# Shaping a minibinder for gas vesicle protein V

The target is gas vesicle protein V, from Cyanophyceae.

Target sequence: MPRTRPRPKLRSIPRRQTESALYAEMQQLTVEKQRLNQELEFIRERQGQIHARLQEIEQAMQHLQQEAKAFRDPAPASEPAQLRSRPSRFPPMTFEY

Starting binder: MEAAEIIKELAENQKEELEKVEEKAKEAEEEGDIEELKEVLEELKEILEETEKIIEKIEKIIE

All structures and effects described here are computed predictions, not measurements, and real binding may differ.

## The target helix from Glu32 to Met61

Swapping in A4S is predicted to make the design a stronger binder. Near the start of the binder's first helix, Ala4 rests against the target's Arg35 and Leu36 and makes a backbone hydrogen bond to its Glu32. Serine keeps all of this and adds a side-chain hydrogen bond to Glu32. A small hydroxyl suits that carboxylate, which probably explains the gain. This design becomes the running best.

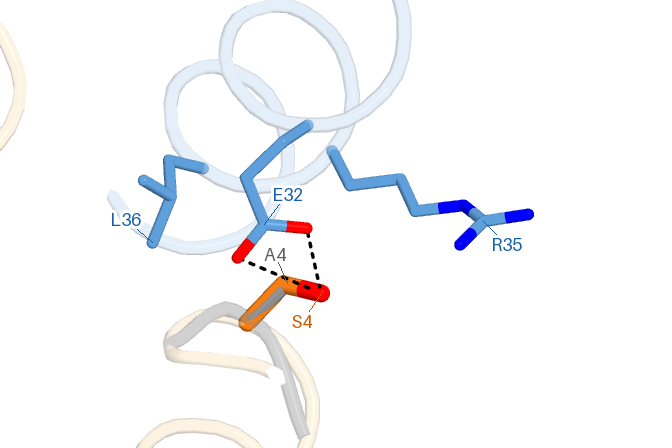
A4S beside target Glu32, Arg35 and Leu36, with the old side chain gray, the new one orange and the target's residues blue. Throughout, dashed lines are the polar contacts of just the one model drawn; the text follows the consensus of the predictions, so the two can differ.

With L41Y and I58L, the complex is expected to form about as readily as before. Both sit on the binder's second helix. Tyr41 holds on to target Leu54 and Ile57 while trading Glu58 for Met61, and Leu58 lets go of target Leu36. New packing elsewhere may offset the loss of backbone hydrogen bonds to target Glu32. Neither change is kept.

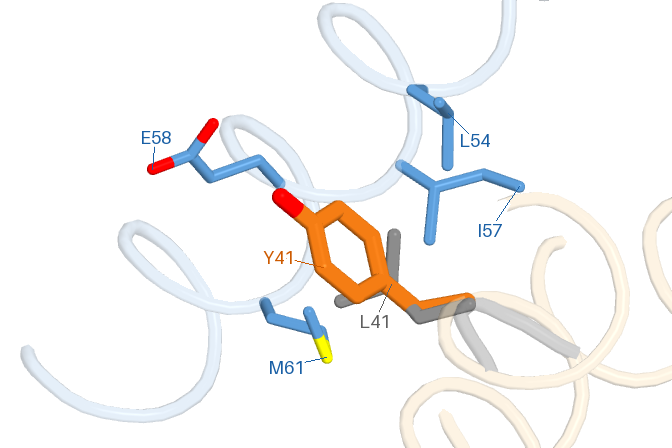
L41Y among target Leu54, Ile57, Glu58 and Met61.

The next design models Q14K with L48I, and the pair appears to impair binding severely. In the running best, binder Gln14 hydrogen-bonds to target Arg46, and binder Leu48 lies against target Gln47, Ile50 and His51. Lysine could repel the arginine, and isoleucine could fit poorly, but the model finds no reliable placement for this binder, so the cause stays open.

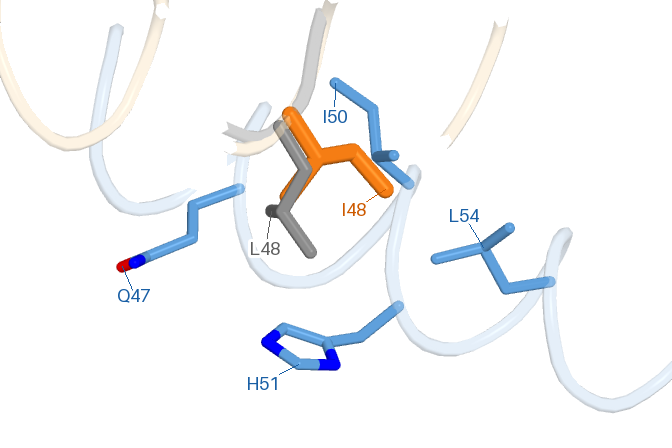
L48I laid onto the earlier design's pose, near target Gln47, Ile50, His51 and Leu54.

Swapping in L41R is predicted to leave a far weaker binder. The binder's Leu41 nestles against target Leu54, Ile57 and Glu58, whereas arginine finds no lasting partner. The binder shifts and loses hydrogen bonds to target Glu32 and Arg46. Since tyrosine is tolerated here in a paired change, the likely trouble is charge on a largely hydrophobic patch, more than size.

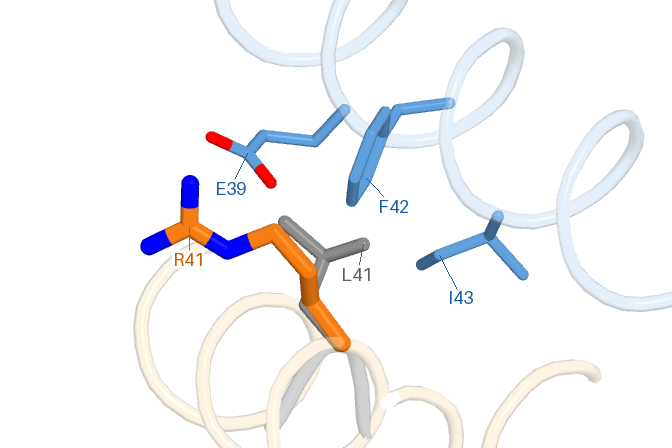
L41R with the old binder laid onto the new pose, showing target Glu39, Phe42 and Ile43.

With S4N and I58Y, the modeled complex forms much less readily. Binder Asn4 still hydrogen-bonds to target Glu32 but gives up serine's backbone bond and packing. Binder Tyr58 keeps its neighbors and adds a hydrogen bond to target Glu39, yet the binder moves and its Ile61 leaves target Leu36. Either larger side chain could be disturbing the fit. The running best still carries only A4S.

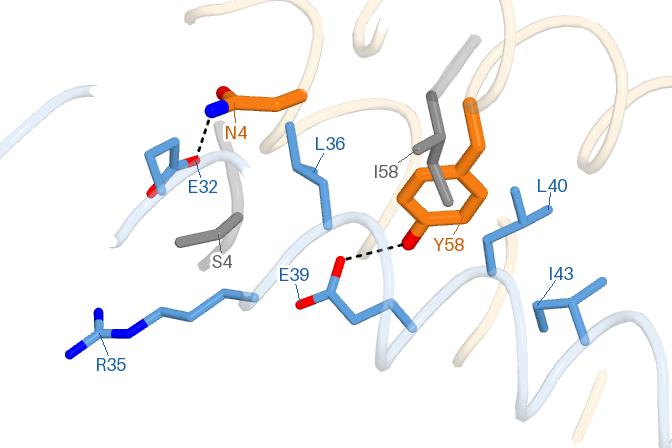
I58Y and S4N with target Glu32, Arg35, Leu36, Glu39, Leu40 and Ile43.

## Around target Arg46 and Leu64

Modeled together, A25L and I34P appear to weaken binding sharply. Binder Ala25 only grazes target Arg53 and Ile57, while binder Ile34 meets target Leu64 and Gln65. No dependable complex emerges for the variant. Leucine may crowd its surroundings, or proline, which lacks a backbone NH, may alter the start of the second helix.

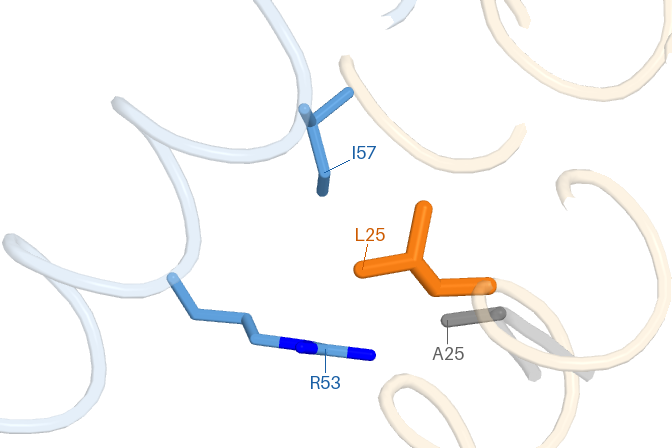
A25L next to target Arg53 and Ile57.

Introducing A11V and I62E is expected to give a much weaker binder. The binder's Ala11 sits against target Ile43, its backbone bonded to Arg46, and its Ile62 touches target Leu36 and Asn37. The model cannot settle on how the variant docks. Valine might be too bulky for a close approach, and glutamate puts charge where a hydrophobic contact was, but the effects cannot be separated.

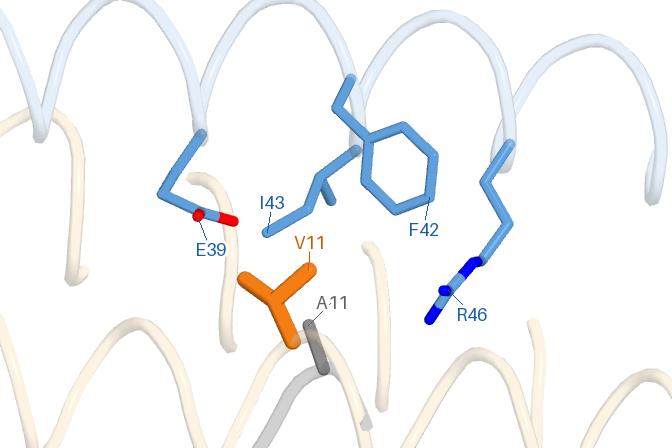
A11V superimposed on the earlier design's pose, with target Glu39, Phe42, Ile43 and Arg46.

After L18A and L37F, the complex is predicted to form far less readily. Binder Leu18 covers target Arg46 and Ile50, and binder Leu37 covers target Ile57 and Met61. One change removes hydrophobic surface and the other adds a rigid ring. A gap or a clash is plausible, though there is no trustworthy bound structure to show either.

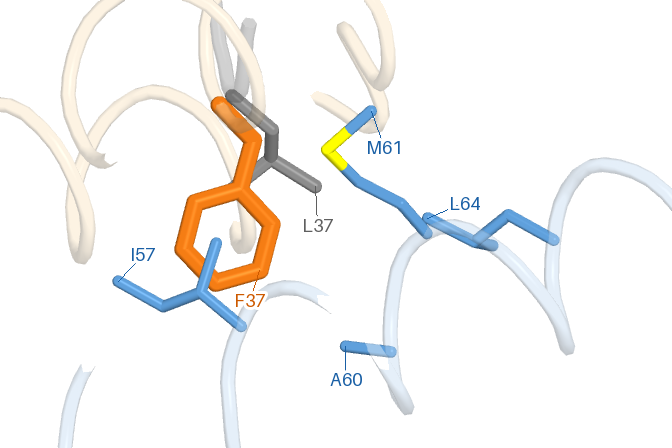
L37F laid onto the earlier design's pose, near target Ile57, Ala60, Met61 and Leu64.

Here the modeled changes are E22D and I34L, and they appear to leave binding essentially unaffected. Though shorter than glutamate, binder Asp22 preserves the salt bridge to target Arg53. Binder Leu34 retains target Leu64 and Gln65 and also reaches Met61. Both changes conserve the local chemistry, which may be why they are tolerated, but the running best stays as it is.

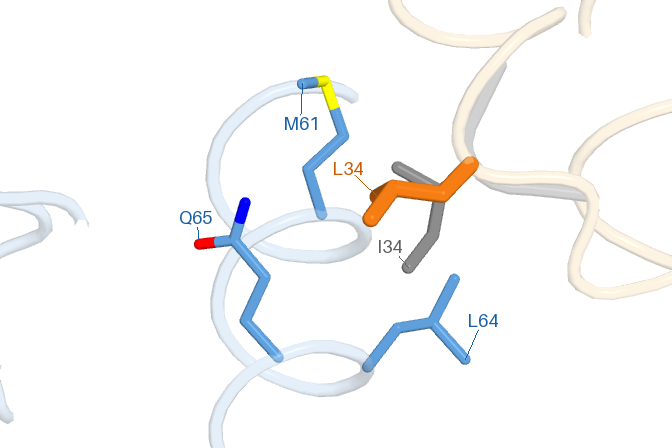
I34L beside target Met61, Leu64 and Gln65.

Swapping in Q14V alone leaves a far weaker binder in the prediction, with no clear docking arrangement. Valine's side chain cannot make the hydrogen bond that binder Gln14 offers target Arg46. It also branches close to the backbone, which helices tend to dislike. Lost polarity, a less stable helix or both could be responsible.

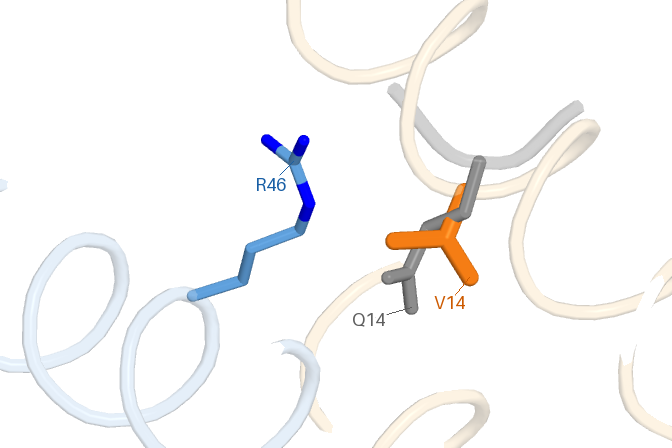
Q14V next to target Arg46.

## The binder's first helix and its charged neighbors

With E2F and S4A, the complex is expected to form less readily. Binder Glu2 lies near the like-charged target Glu32, which phenylalanine merely brushes. Any relief from repulsion comes alongside losses at binder position 4: the side-chain hydrogen bond to target Glu32 and the contact with Arg35. That agrees with serine's earlier advantage over alanine, although phenylalanine's own effect is unknown.

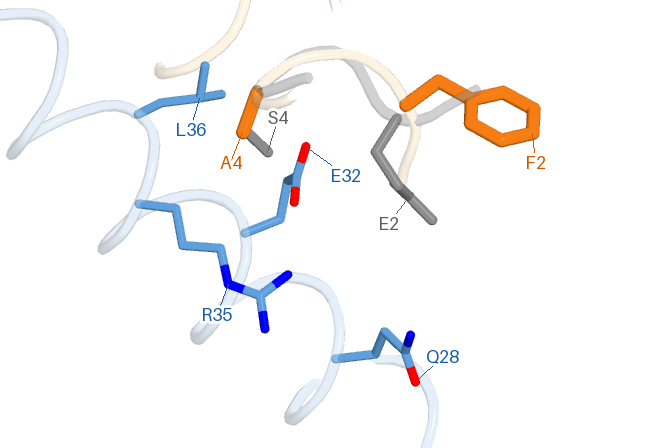
S4A and E2F near target Gln28, Glu32, Arg35 and Leu36.

When E29W is modeled, it appears to impair binding greatly. The binder's Glu29 forms a salt bridge with target Arg53, as its Glu22 does. Tryptophan replaces that charge with a large neutral ring, and the binder no longer takes up a well-defined position. The lost charge pair is a reasonable suspect, though bulk may matter too.

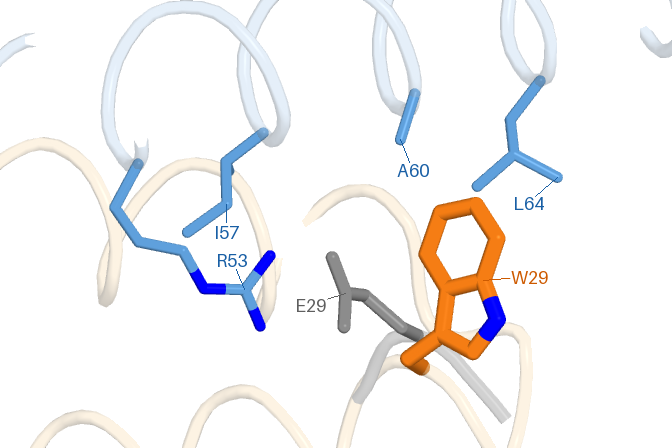
E29W overlaid on the earlier design's pose, with target Arg53, Ile57, Ala60 and Leu64.

Putting in I7N is predicted to make a much weaker binder. Binder Ile7 leans on target Glu39, a reminder that even charged side chains have carbon stems to pack against. Asparagine makes no persistent contact, and the backbone hydrogen bonds from binder Ala3 and Ser4 to target Glu32 disappear. The hydrophobic side chain seems to help seat this end of the helix.

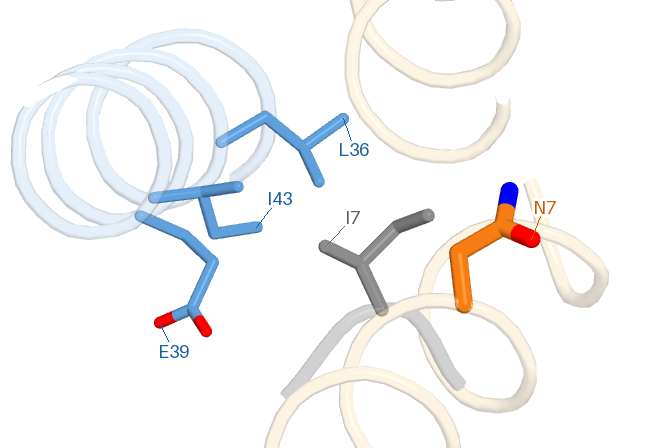
I7N among target Leu36, Glu39 and Ile43.

Upon E22Q, the computed complex forms far less readily. Glutamine has nearly the shape of binder Glu22 but no charge, and the salt bridge to target Arg53 vanishes. The binder shifts, and its distant Ile62 parts from target Asn37. Set beside the tolerated aspartate, this suggests that negative charge matters more here than length.

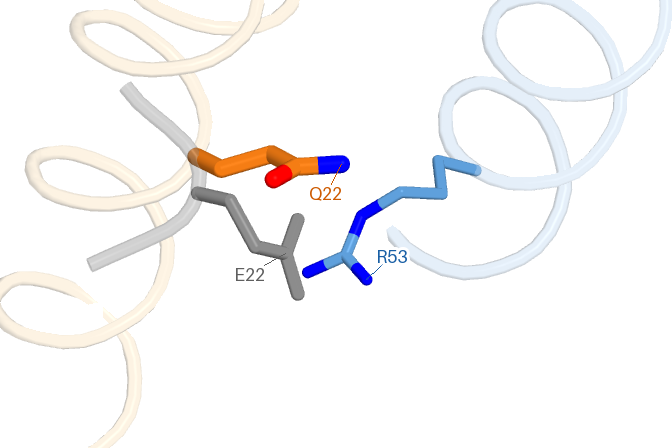
E22Q beside target Arg53.

## The binder's second helix and the target's Glu32 edge

This design models L44V with E59Y, and binding appears to suffer heavily. Binder Val44 still touches target Leu54. Binder Tyr59 stays against target Leu40, but the salt bridge to target Arg44 becomes a hydrogen bond, and contacts with target His51 and Asn37 fall away elsewhere. Weaker charge pairing could contribute, as could valine's poorer fit in a helix.

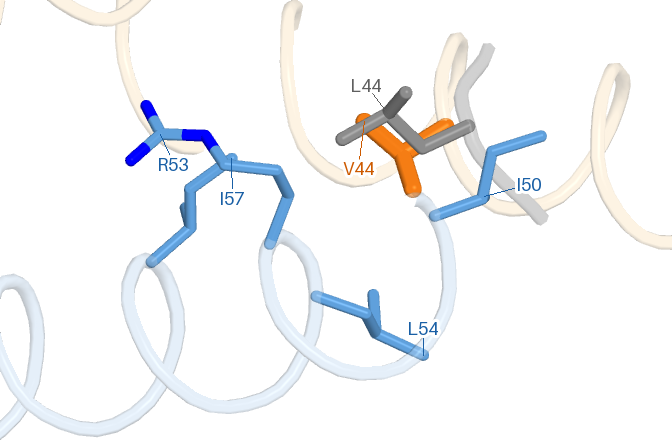
L44V near target Ile50, Arg53, Leu54 and Ile57.

Swapping in K38R is expected to leave an about equally good binder. Lysine and arginine at binder position 38 both lie against target Met61. Each offers a long stem with a positive tip, so the target probably sees little difference. The change is not carried forward.

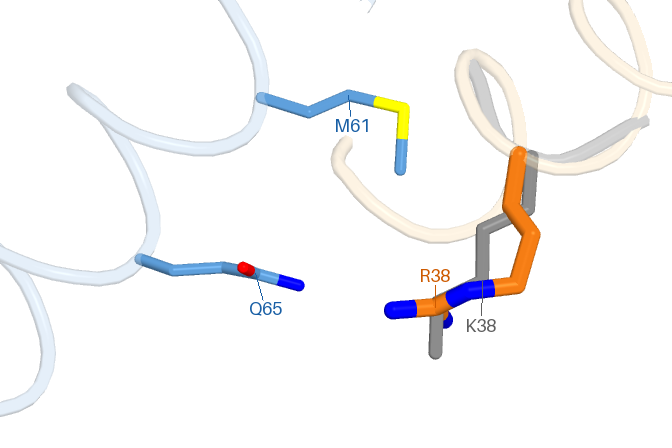
K38R with target Met61 and Gln65.

With S4E, the complex is predicted to form less readily. Binder Glu4 gains a salt bridge to target Arg35, but it brings negative charge close to target Glu32. The hydrogen bonds that Glu32 made with binder Ser4 and Ala3 are lost. The new attraction apparently does not cover these costs, and serine stays.

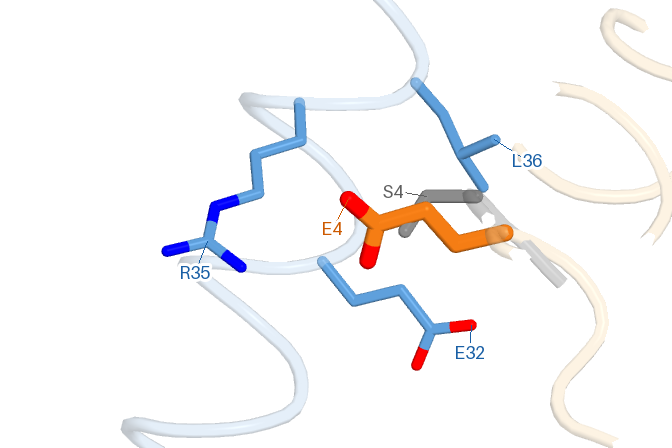
S4E beside target Glu32, Arg35 and Leu36.

Modeling E52R with E59Q points to greatly impaired binding. Binder Glu52 makes only glancing contact with target Gln47, while binder Glu59 touches target Leu40 and pairs with Arg44. Both changes make the binder less negative near an arginine-rich stretch of the target. That may be the problem, but the variant's placement is too uncertain to tell.

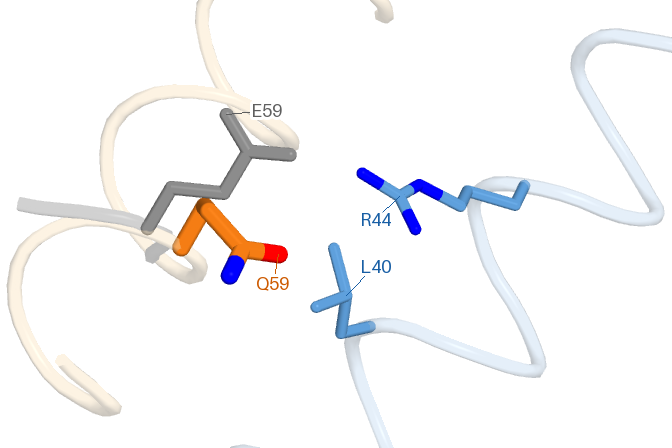
E59Q laid onto the earlier design's pose, near target Leu40 and Arg44.

Swapping in I34L and T51D is predicted to give a stronger binder. Binder Leu34 again adds target Met61 to its contacts. Where binder Thr51 touched only target Gln47, aspartate also meets Ile43 and forms a salt bridge with Arg46. Packing extends around target Leu36 and Ile50, while binder Gln14 loses its hydrogen bond to Arg46. The new salt bridge is an appealing explanation, since I34L brought no gain alongside E22D, but neither change is tested alone. Both are kept.

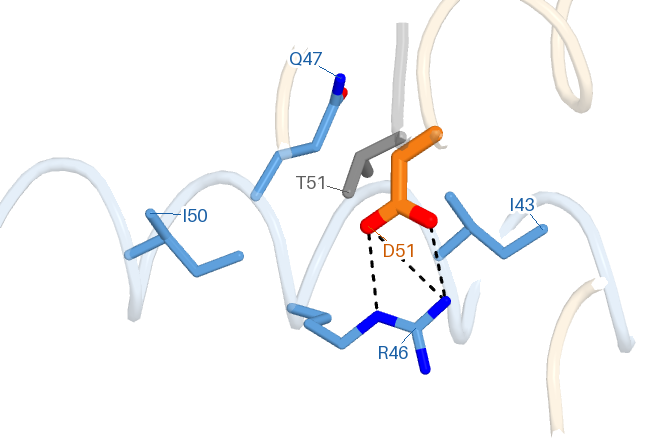
T51D among target Ile43, Arg46, Gln47 and Ile50.

## The whole interface

The best design overall carries A4S, I34L and T51D. It is predicted to bind far better than the starting design, with a well-defined interface.

Final binder: MEASEIIKELAENQKEELEKVEEKAKEAEEEGDLEELKEVLEELKEILEEDEKIIEKIEKIIE

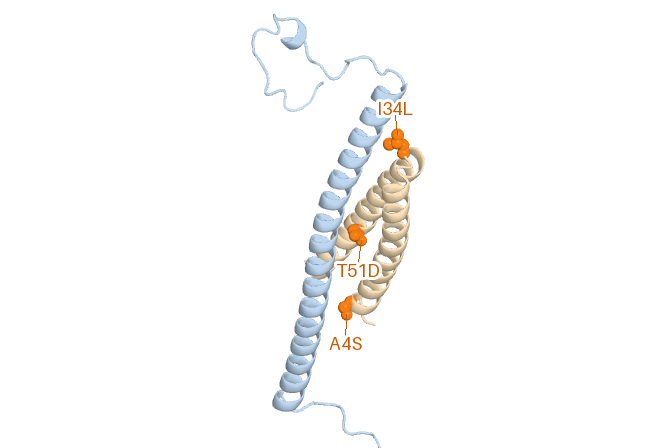
The final complex, with the target pale blue, the binder pale orange and the side chains that differ from the start as orange spheres.

The predictions favor a long hydrophobic stripe facing the target's Leu36, Leu40, Ile43, Ile50, Leu54, Ile57, Met61 and Leu64. The binder supplies it mainly through Ile7, a small Ala11 and Leu18 on the first helix, and through leucines 34, 37, 41, 44 and 48 and isoleucines 54, 55, 58, 61 and 62 on the second.

Alongside that stripe, they favor acidic side chains opposite the target's arginines: binder positions 22 and 29 for Arg53, 51 for Arg46 and 59 for Arg44. At binder position 4, a small hydrogen-bond donor suits target Glu32 best. Glutamine remains the preferred residue tried at binder position 14, although the final contacts do not explain why.

The clearest things to avoid in the binder, according to the single-change predictions, are a positive charge at 41, a short polar residue at 7, valine at 14, an acid at 4, and neutral replacements at 22 or 29. An added hydrogen bond or salt bridge appears to pay off only when the surrounding fit is largely preserved.